# Designing a minibinder for major sperm protein

The target is major sperm protein from Strongyloidea.

Target sequence: MFQTPSLVEFISATLEQYQCLKSWKANAKLDISPMELLWEFEQGQHNIKISNNSKVRFAIKVRCTDTDLYTVSPVTEFVDVGKSVNIAVVRSKGPLKKDKIVLCSKQVPTDEPDAAEAFKNGVPHVDVIMMDRRIRV

Starting binder: VNLSKMSIEEAQDYLLKSGEEILRELAKILKSGKEPPKRIRKLRRRHKWVGREMEKLEERIINEN

Predicted structure:
Amino acid sequence: MFQTPSLVEFISATLEQYQCLKSWKANAKLDISPMELLWEFEQGQHNIKISNNSKVRFAIKVRCTDTDLYTVSPVTEFVDVGKSVNIAVVRSKGPLKKDKIVLCSKQVPTDEPDAAEAFKNGVPHVDVIMMDRRIRV
Amino acid sequence: VNLSKMSIEEAQDYLLKSGEEILRELAKILKSGKEPPKRIRKLRRRHKWVGREMEKLEERIINEN
């Protein structure tokens, strides 16, 4: 029979979960530009700028809906107060279609040592950056 | 309670309130100096439920945009 967490461990886990829920609803948020990537060619690169103009430190994790077609860099990173991070989105040659970049973000303590570890538990705030072919009308 | 019948914002609000309620109840238990097993077990189940619903809601946010 596996052991249940102690009351202290349970309180700590509940606080962590609550902090995740608060960051979903927090007015403190990252500024993202652009919110749409339009691909003119099957191959290429776009950049997404993530700016932290809030009073709290964030960790980010970047995902996409087609991991074979797109490479993102960095995948996880911190965005310190008053700083910006550039996300490179590189497209391998493939059919132009609709896809999404999913930006996950969480408020983290100033002493958090590992951005990837911050995303192992809880549910982050999610922003979606749309990707589509550029249509010239 | 079925969060899939709520808007994303309403479901987020419901889960946030649920997390606050769990913490409030744990604070009362701590102040009491006791560890009531039935109350704690109920709160553990509710905590797990909140976690599962948060995961479902993340998927919904991704898929509905």
């Amino acid at each position: 029979m596996f052991q249940t967490p102690s009351l202290v461990e349970f309180i700590s886990a509940t606080l962590e979960q609550y902090q995740c829920l608060k960051s979903w609803k927090a007015n403190a948020k990252l500024d993202i530009s652009p919110m749409e990537l339009l691909w003119e060619f099957e191959q290429g690169q776009h950049n997404i700028k993530i700016s932290n103009n809030s009073k709290v430190r964030f960790a980010i994790k970047v995902r996409c809906t087609d991991t074979d077609l797109y490479t993102v860099s960095p995948v996880t990173e911190f965005v310190d107060v008053g700083k910006s991070v550039n996300i490179a989105v590189v497209r391998s040659k493939g059919p132009l279609k609709k896809d999404k970049i999913v930006l996950c973000s969480k408020q983290v303590p100033t002493d958090e040592p590992d951005a990837a570890e911050a995303f192992k538990n809880g549910v982050p705030h999610v922003d979606v950056i749309m990707m589509d072919r550029r249509i010239r009308v | 309670v079925n969060l899939s019948k709520m808007s994303i914002e309403e479901a987020q609000d419901y889960l946030l309130k649920s997390g606050e309620e769990i913490l409030r109840e744990l604070a009362k238990i701590l102040k009491s100096g006791k560890e009531p097993p039935k109350r704690i077990r109920k709160l553990r189940r509710r905590h797990k439920w909140v976690g599962r619903e948060m995961e479902k809601l993340e998927e919904r946010i991704i898929n509905e945009n």

All structures and binding effects described here are predicted by computation, and none has been measured.

## Along the target's helical face

Problem: Round 1 swaps binder Leu15 to Glu and Ile29 to Phe. The leucine grazes target Leu21 and Trp24, and the isoleucine grazes target Leu7. Do such light contacts matter?

Solution: Predicted affinity is much lower, and no reliable pose emerges. Charge near a greasy surface or added bulk could be responsible. The starting design remains the incumbent, the best so far.

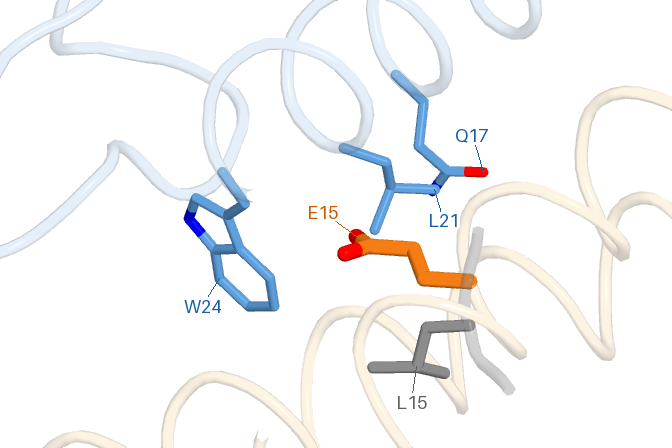
Binder Leu15 to Glu, overlaid on the earlier pose near target Gln17, Leu21 and Trp24, with the old side chain gray, the new one orange and target residues blue. Only one of the repeated predictions is pictured each time, with dashes for its possible hydrogen bonds; a bond that most other predictions lack is treated as absent in the text.

Problem: Binder Gly19 just brushes target Tyr18 and Leu21. What does Gly19 to Met do in round 2?

Solution: Predicted affinity barely moves, and the incumbent stays. Methionine lies against target Thr14, Gln17, Tyr18 and Leu21, but binder His47 loses its side-chain hydrogen bond to Gln17. Gains and losses may cancel.

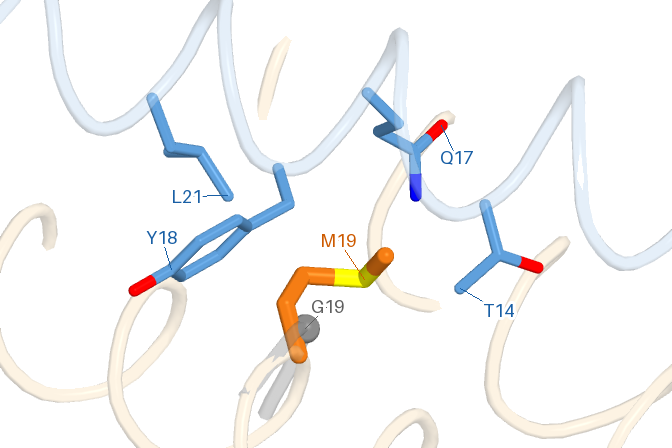
Binder Gly19 to Met, with target Thr14, Gln17, Tyr18 and Leu21.

Problem: Round 3 combines Gly19 to Met with Ile61 to Arg, replacing a binder residue that rests on target Val126. How does the pair fare?

Solution: It ties the incumbent in silico and is dropped. Arginine meets target His125 and hydrogen-bonds to the Val126 backbone, while methionine again covers Thr14, Gln17 and Tyr18. Lost packing on target Phe10, Trp24 and Lys25 may offset this.

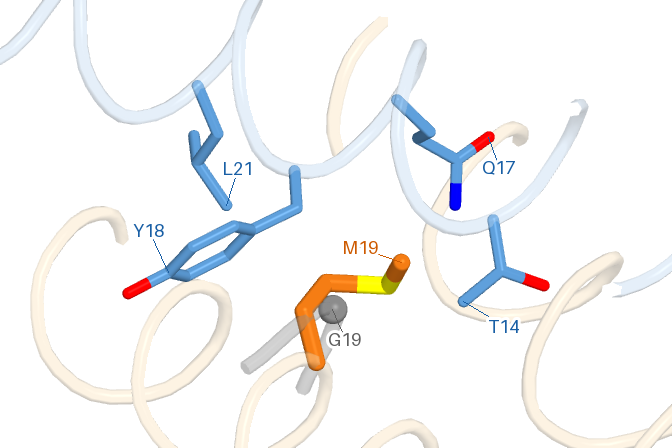
Binder Gly19 to Met, with target Thr14, Gln17, Tyr18 and Leu21.

## The binder's second helix and its neighbors

Problem: Binder Leu43 touches target Phe10, while binder Met54 sits among target Gln17, Leu21, Trp24 and Val123. What follows in round 4 from Leu43 to Ser with Met54 to Gln?

Solution: The pair is predicted to be very harmful, leaving no dependable pose. Two hydrophobic contacts turn polar together, a plausible cause, though the blame cannot be divided.

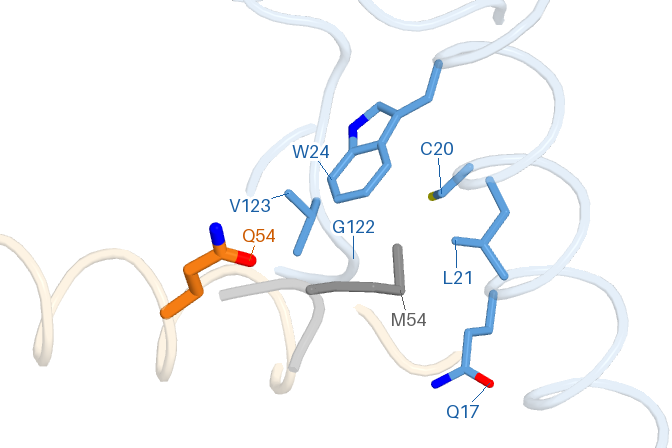
Binder Met54 to Gln, overlaid on the earlier pose, with target Gln17, Cys20, Leu21, Trp24, Gly122 and Val123.

Problem: Round 5 tries binder Met54 to Ile alone. How does another hydrophobic residue do among those four target neighbors?

Solution: It underperforms in silico. Isoleucine touches the same four, but binder Glu58 comes off target Val123 and binder Ile61 off target Val126. Branching near the backbone may shift the helix.

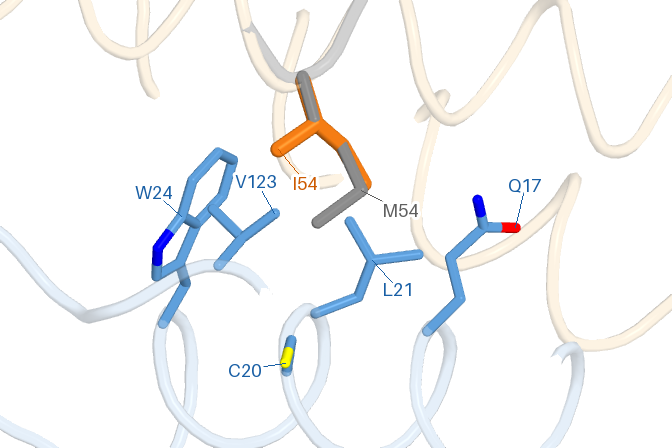
Binder Met54 to Ile, with target Gln17, Cys20, Leu21, Trp24 and Val123.

Problem: Binder Glu58 forms a salt bridge with target Arg63 and leans on target Val123 and Val126. What comes of Glu58 to Asn in round 6?

Solution: Predicted affinity is much higher, making this the new incumbent. Asparagine gives up the salt bridge, keeps Val126, and hydrogen-bonds to target Trp24 and the Pro124 backbone. A short, neutral amide probably suits this partly hydrophobic spot better than a charged carboxylate.

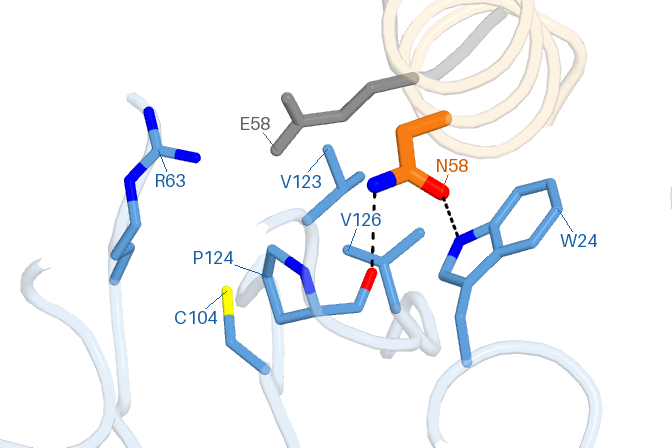
Binder Glu58 to Asn, with target Trp24, Arg63, Cys104, Val123, Pro124 and Val126.

Problem: In the incumbent, binder Glu9 pairs with target Lys25, and binder His47 contacts target Phe10, Thr14 and Gln17. What do Glu9 to Tyr and His47 to Val bring in round 7?

Solution: Together they are predicted to be harmless but no help, so neither is kept. Tyrosine finds no lasting partner. Valine retains Phe10, Thr14 and a backbone hydrogen bond to Gln17, which may be enough.

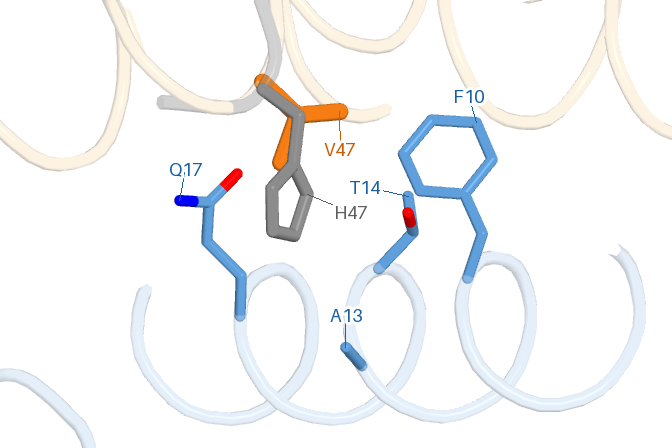
Binder His47 to Val, with target Phe10, Ala13, Thr14 and Gln17.

Problem: Round 8 swaps binder Ile22 to Leu and Leu57 to Ser. The old residues rest on target Thr14 and Trp24, respectively. Which way does this go?

Solution: The pair is expected to reduce affinity. Leucine keeps Thr14 and adds target Tyr18, but serine makes no stable contact, and binder Gln12 also leaves Trp24. Uncovering that large ring is the likelier cost, though neither swap is tested alone.

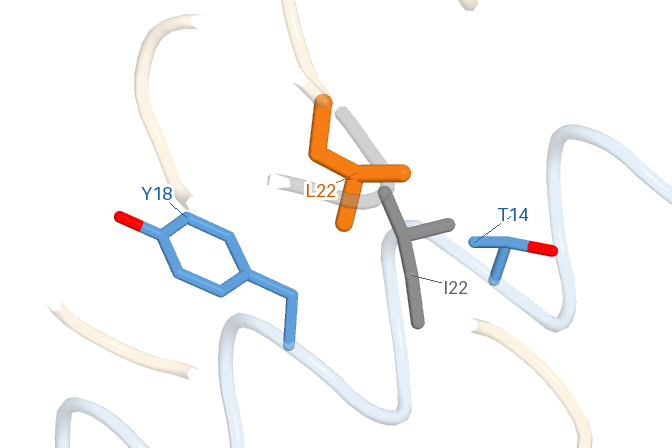
Binder Ile22 to Leu, with the old binder overlaid on the new pose, beside target Thr14 and Tyr18.

Problem: Can binder Leu43 to Met and Leu57 to Lys, in round 9, take over the leucines' contacts with target Phe10 and Trp24?

Solution: The variant underperforms badly in silico, with no trustworthy pose. Lysine may bring charge to a hydrophobic patch, or flexible methionine may fit Phe10 poorly.

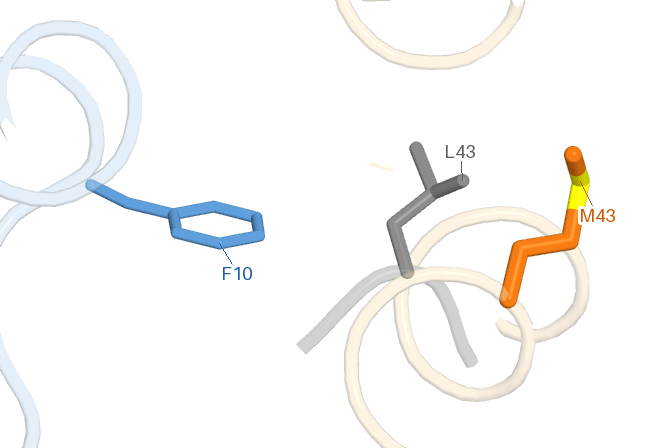
Binder Leu43 to Met, overlaid on the earlier pose, with target Phe10.

Problem: Binder Val50 touches target Gln17 and Leu21, and binder Ile61 touches target Val126. What happens in round 10 with Val50 to Thr and Ile61 to Arg?

Solution: This pair outperforms the incumbent in silico and replaces it, carrying Asn58 along. Threonine keeps only Gln17. Arginine stretches across target Trp24, His125 and Val126 and hydrogen-bonds to His125. That reach could explain the gain, but Arg61 brought none alongside Met19 in round 3, so Thr50 or the presence of Asn58 may matter too.

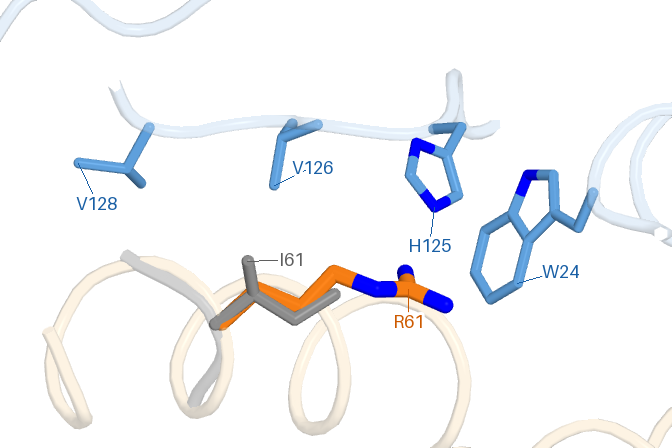
Binder Ile61 to Arg, with target Trp24, His125, Val126 and Val128.

## From the target's Phe10 to its Lys25

Problem: Binder Leu26 nestles against target Phe10, Ile11 and Thr14. What does round 11 make of Leu26 to His?

Solution: Predicted affinity is about level, so leucine stays. Histidine keeps all three neighbors and hydrogen-bonds to Thr14, perhaps just repaying the cost of shielding a polar ring from water.

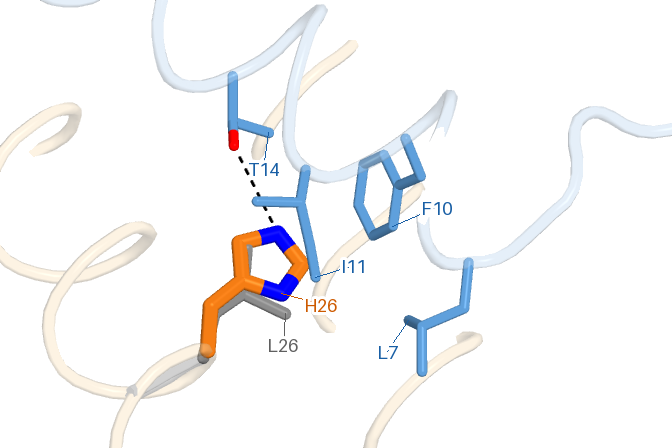
Binder Leu26 to His, with target Leu7, Phe10, Ile11 and Thr14.

Problem: Binder Leu43 has a single target partner, Phe10. How does Leu43 to Gln fare alone in round 12?

Solution: It is predicted to be severely harmful, and the pose becomes uncertain. Every variant lacking this leucine has fared similarly, but here the swap is isolated. Its branched hydrophobic shape probably seats Phe10, and may also steady the binder's own fold.

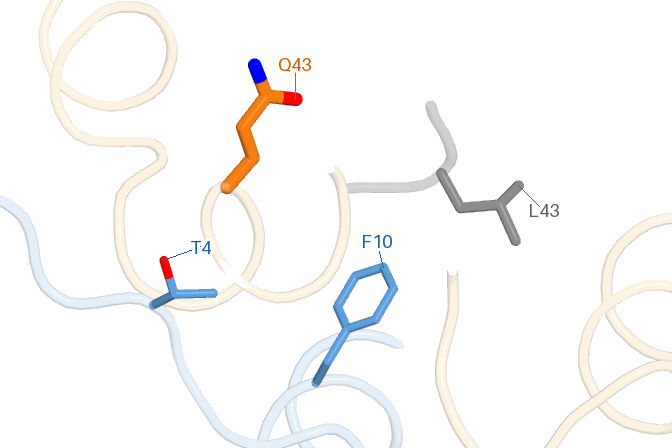
Binder Leu43 to Gln, overlaid on the earlier pose, with target Thr4 and Phe10.

Problem: Round 13 swaps binder Ile22 to His, at a position touching target Thr14. Does the choice of side chain matter here?

Solution: The swap is predicted to be harmless and is not adopted. Histidine also rests on Thr14. Such tolerance points further toward Ser57 as the trouble in round 8.

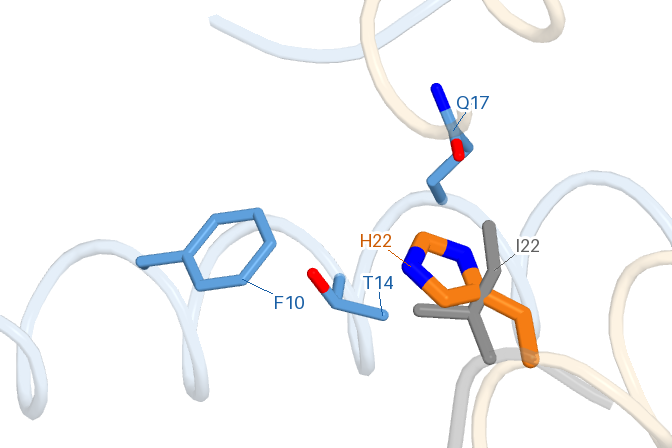
Binder Ile22 to His, with target Phe10, Thr14 and Gln17.

Problem: Binder Asp13 makes a salt bridge with target Lys25. What is the effect of Asp13 to Trp in round 14?

Solution: Affinity is expected to stay much the same, and the incumbent holds. Tryptophan only skims Lys25. The lost bridge probably contributes little because water competes for both charges.

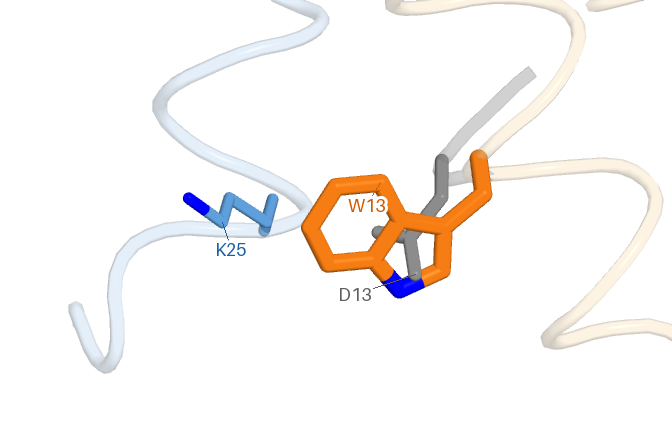
Binder Asp13 to Trp, with target Lys25.

Problem: Round 15 returns to the binder's contact with target Gln17, Leu21, Trp24 and Val123. How does Met54 to Phe compare?

Solution: Predicted affinity is far lower. Phenylalanine trades Gln17 for target Cys20 and keeps the rest, so the contacts alone explain little. Given the isoleucine result, this site seems to need methionine's slender, flexible chain.

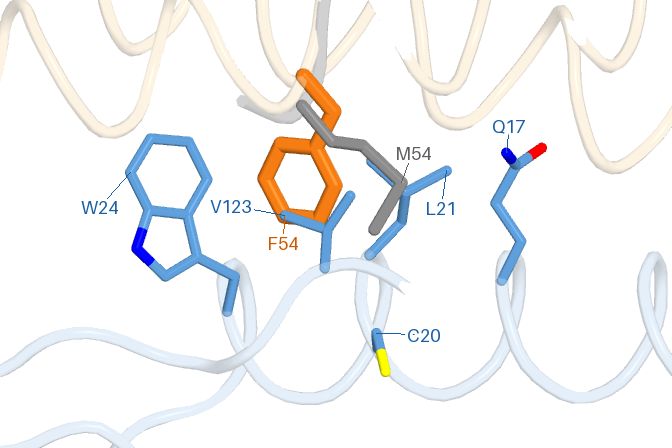
Binder Met54 to Phe, with target Gln17, Cys20, Leu21, Trp24 and Val123.

Problem: What does binder Leu26 to Ala do in round 16, where leucine meets target Phe10, Ile11 and Thr14?

Solution: The variant matches the incumbent in silico without displacing it. Alanine loses Thr14, while binder Ile29 and Leu30 settle onto target Leu7, possibly compensating.

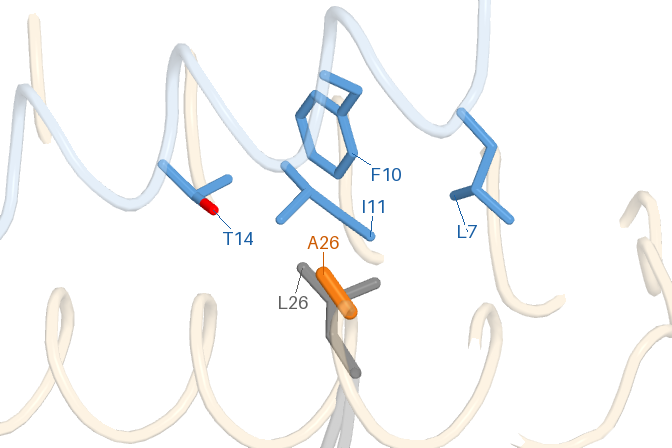
Binder Leu26 to Ala, with target Leu7, Phe10, Ile11 and Thr14.

Problem: Binder Leu15 now lies against target Leu21. How does Leu15 to Asn do in round 17?

Solution: Predicted affinity hardly changes, and the incumbent stands. Asparagine scarcely reaches Leu21, so this contact seems dispensable. The loss in round 1 more likely reflects glutamate's charge or the accompanying Phe29.

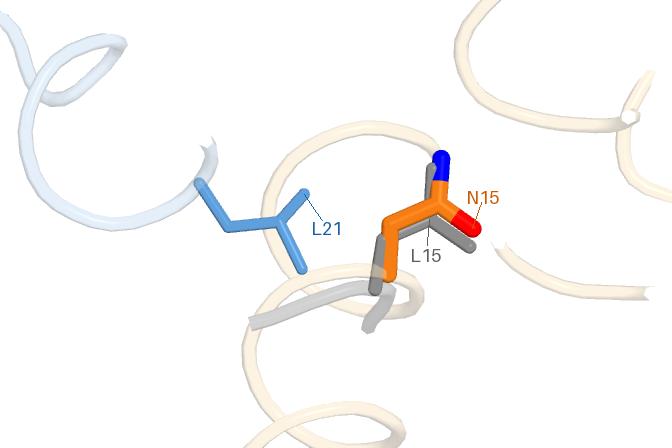
Binder Leu15 to Asn, with target Leu21.

## What the target wants from a binder

The best design comes from round 10 and carries Val50 to Thr, Glu58 to Asn and Ile61 to Arg. It far outperforms the start in silico, with a confidently predicted interface.

Final binder: VNLSKMSIEEAQDYLLKSGEEILRELAKILKSGKEPPKRIRKLRRRHKWTGREMEKLNERRINEN

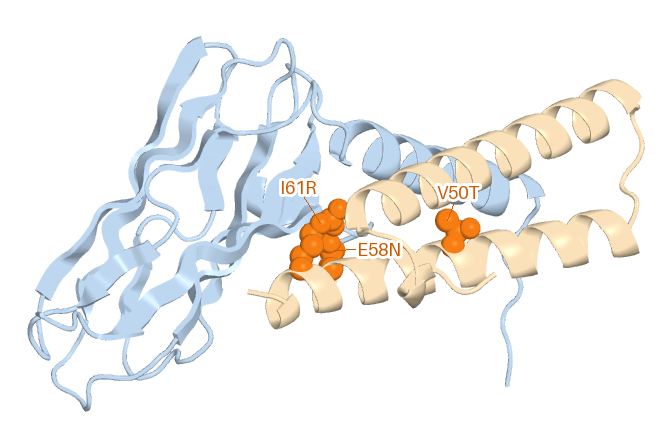
The final complex, with the target pale blue, the binder pale orange and the changed side chains as orange spheres.

The predictions favor a closely fitted hydrophobic face on the binder's second helix: Leu43 against target Phe10, Met54 among target Leu21, Trp24 and Val123, and probably Leu57 on Trp24. Beside these, they strongly favor a small neutral amide at binder position 58, hydrogen-bonding to target Trp24 and the Pro124 backbone. Binder Arg61, reaching target His125, is favored in the company of Thr50 and Asn58.

Binder positions 13, 15, 19, 22 and 26 each tolerate some change, and neither extra packing nor an extra hydrogen bond there raises predicted affinity. The predictions argue against a polar residue at 43, a branched or aromatic one at 54 and, less certainly, a polar or charged one at 57. They also give no reason to preserve a salt bridge for its own sake.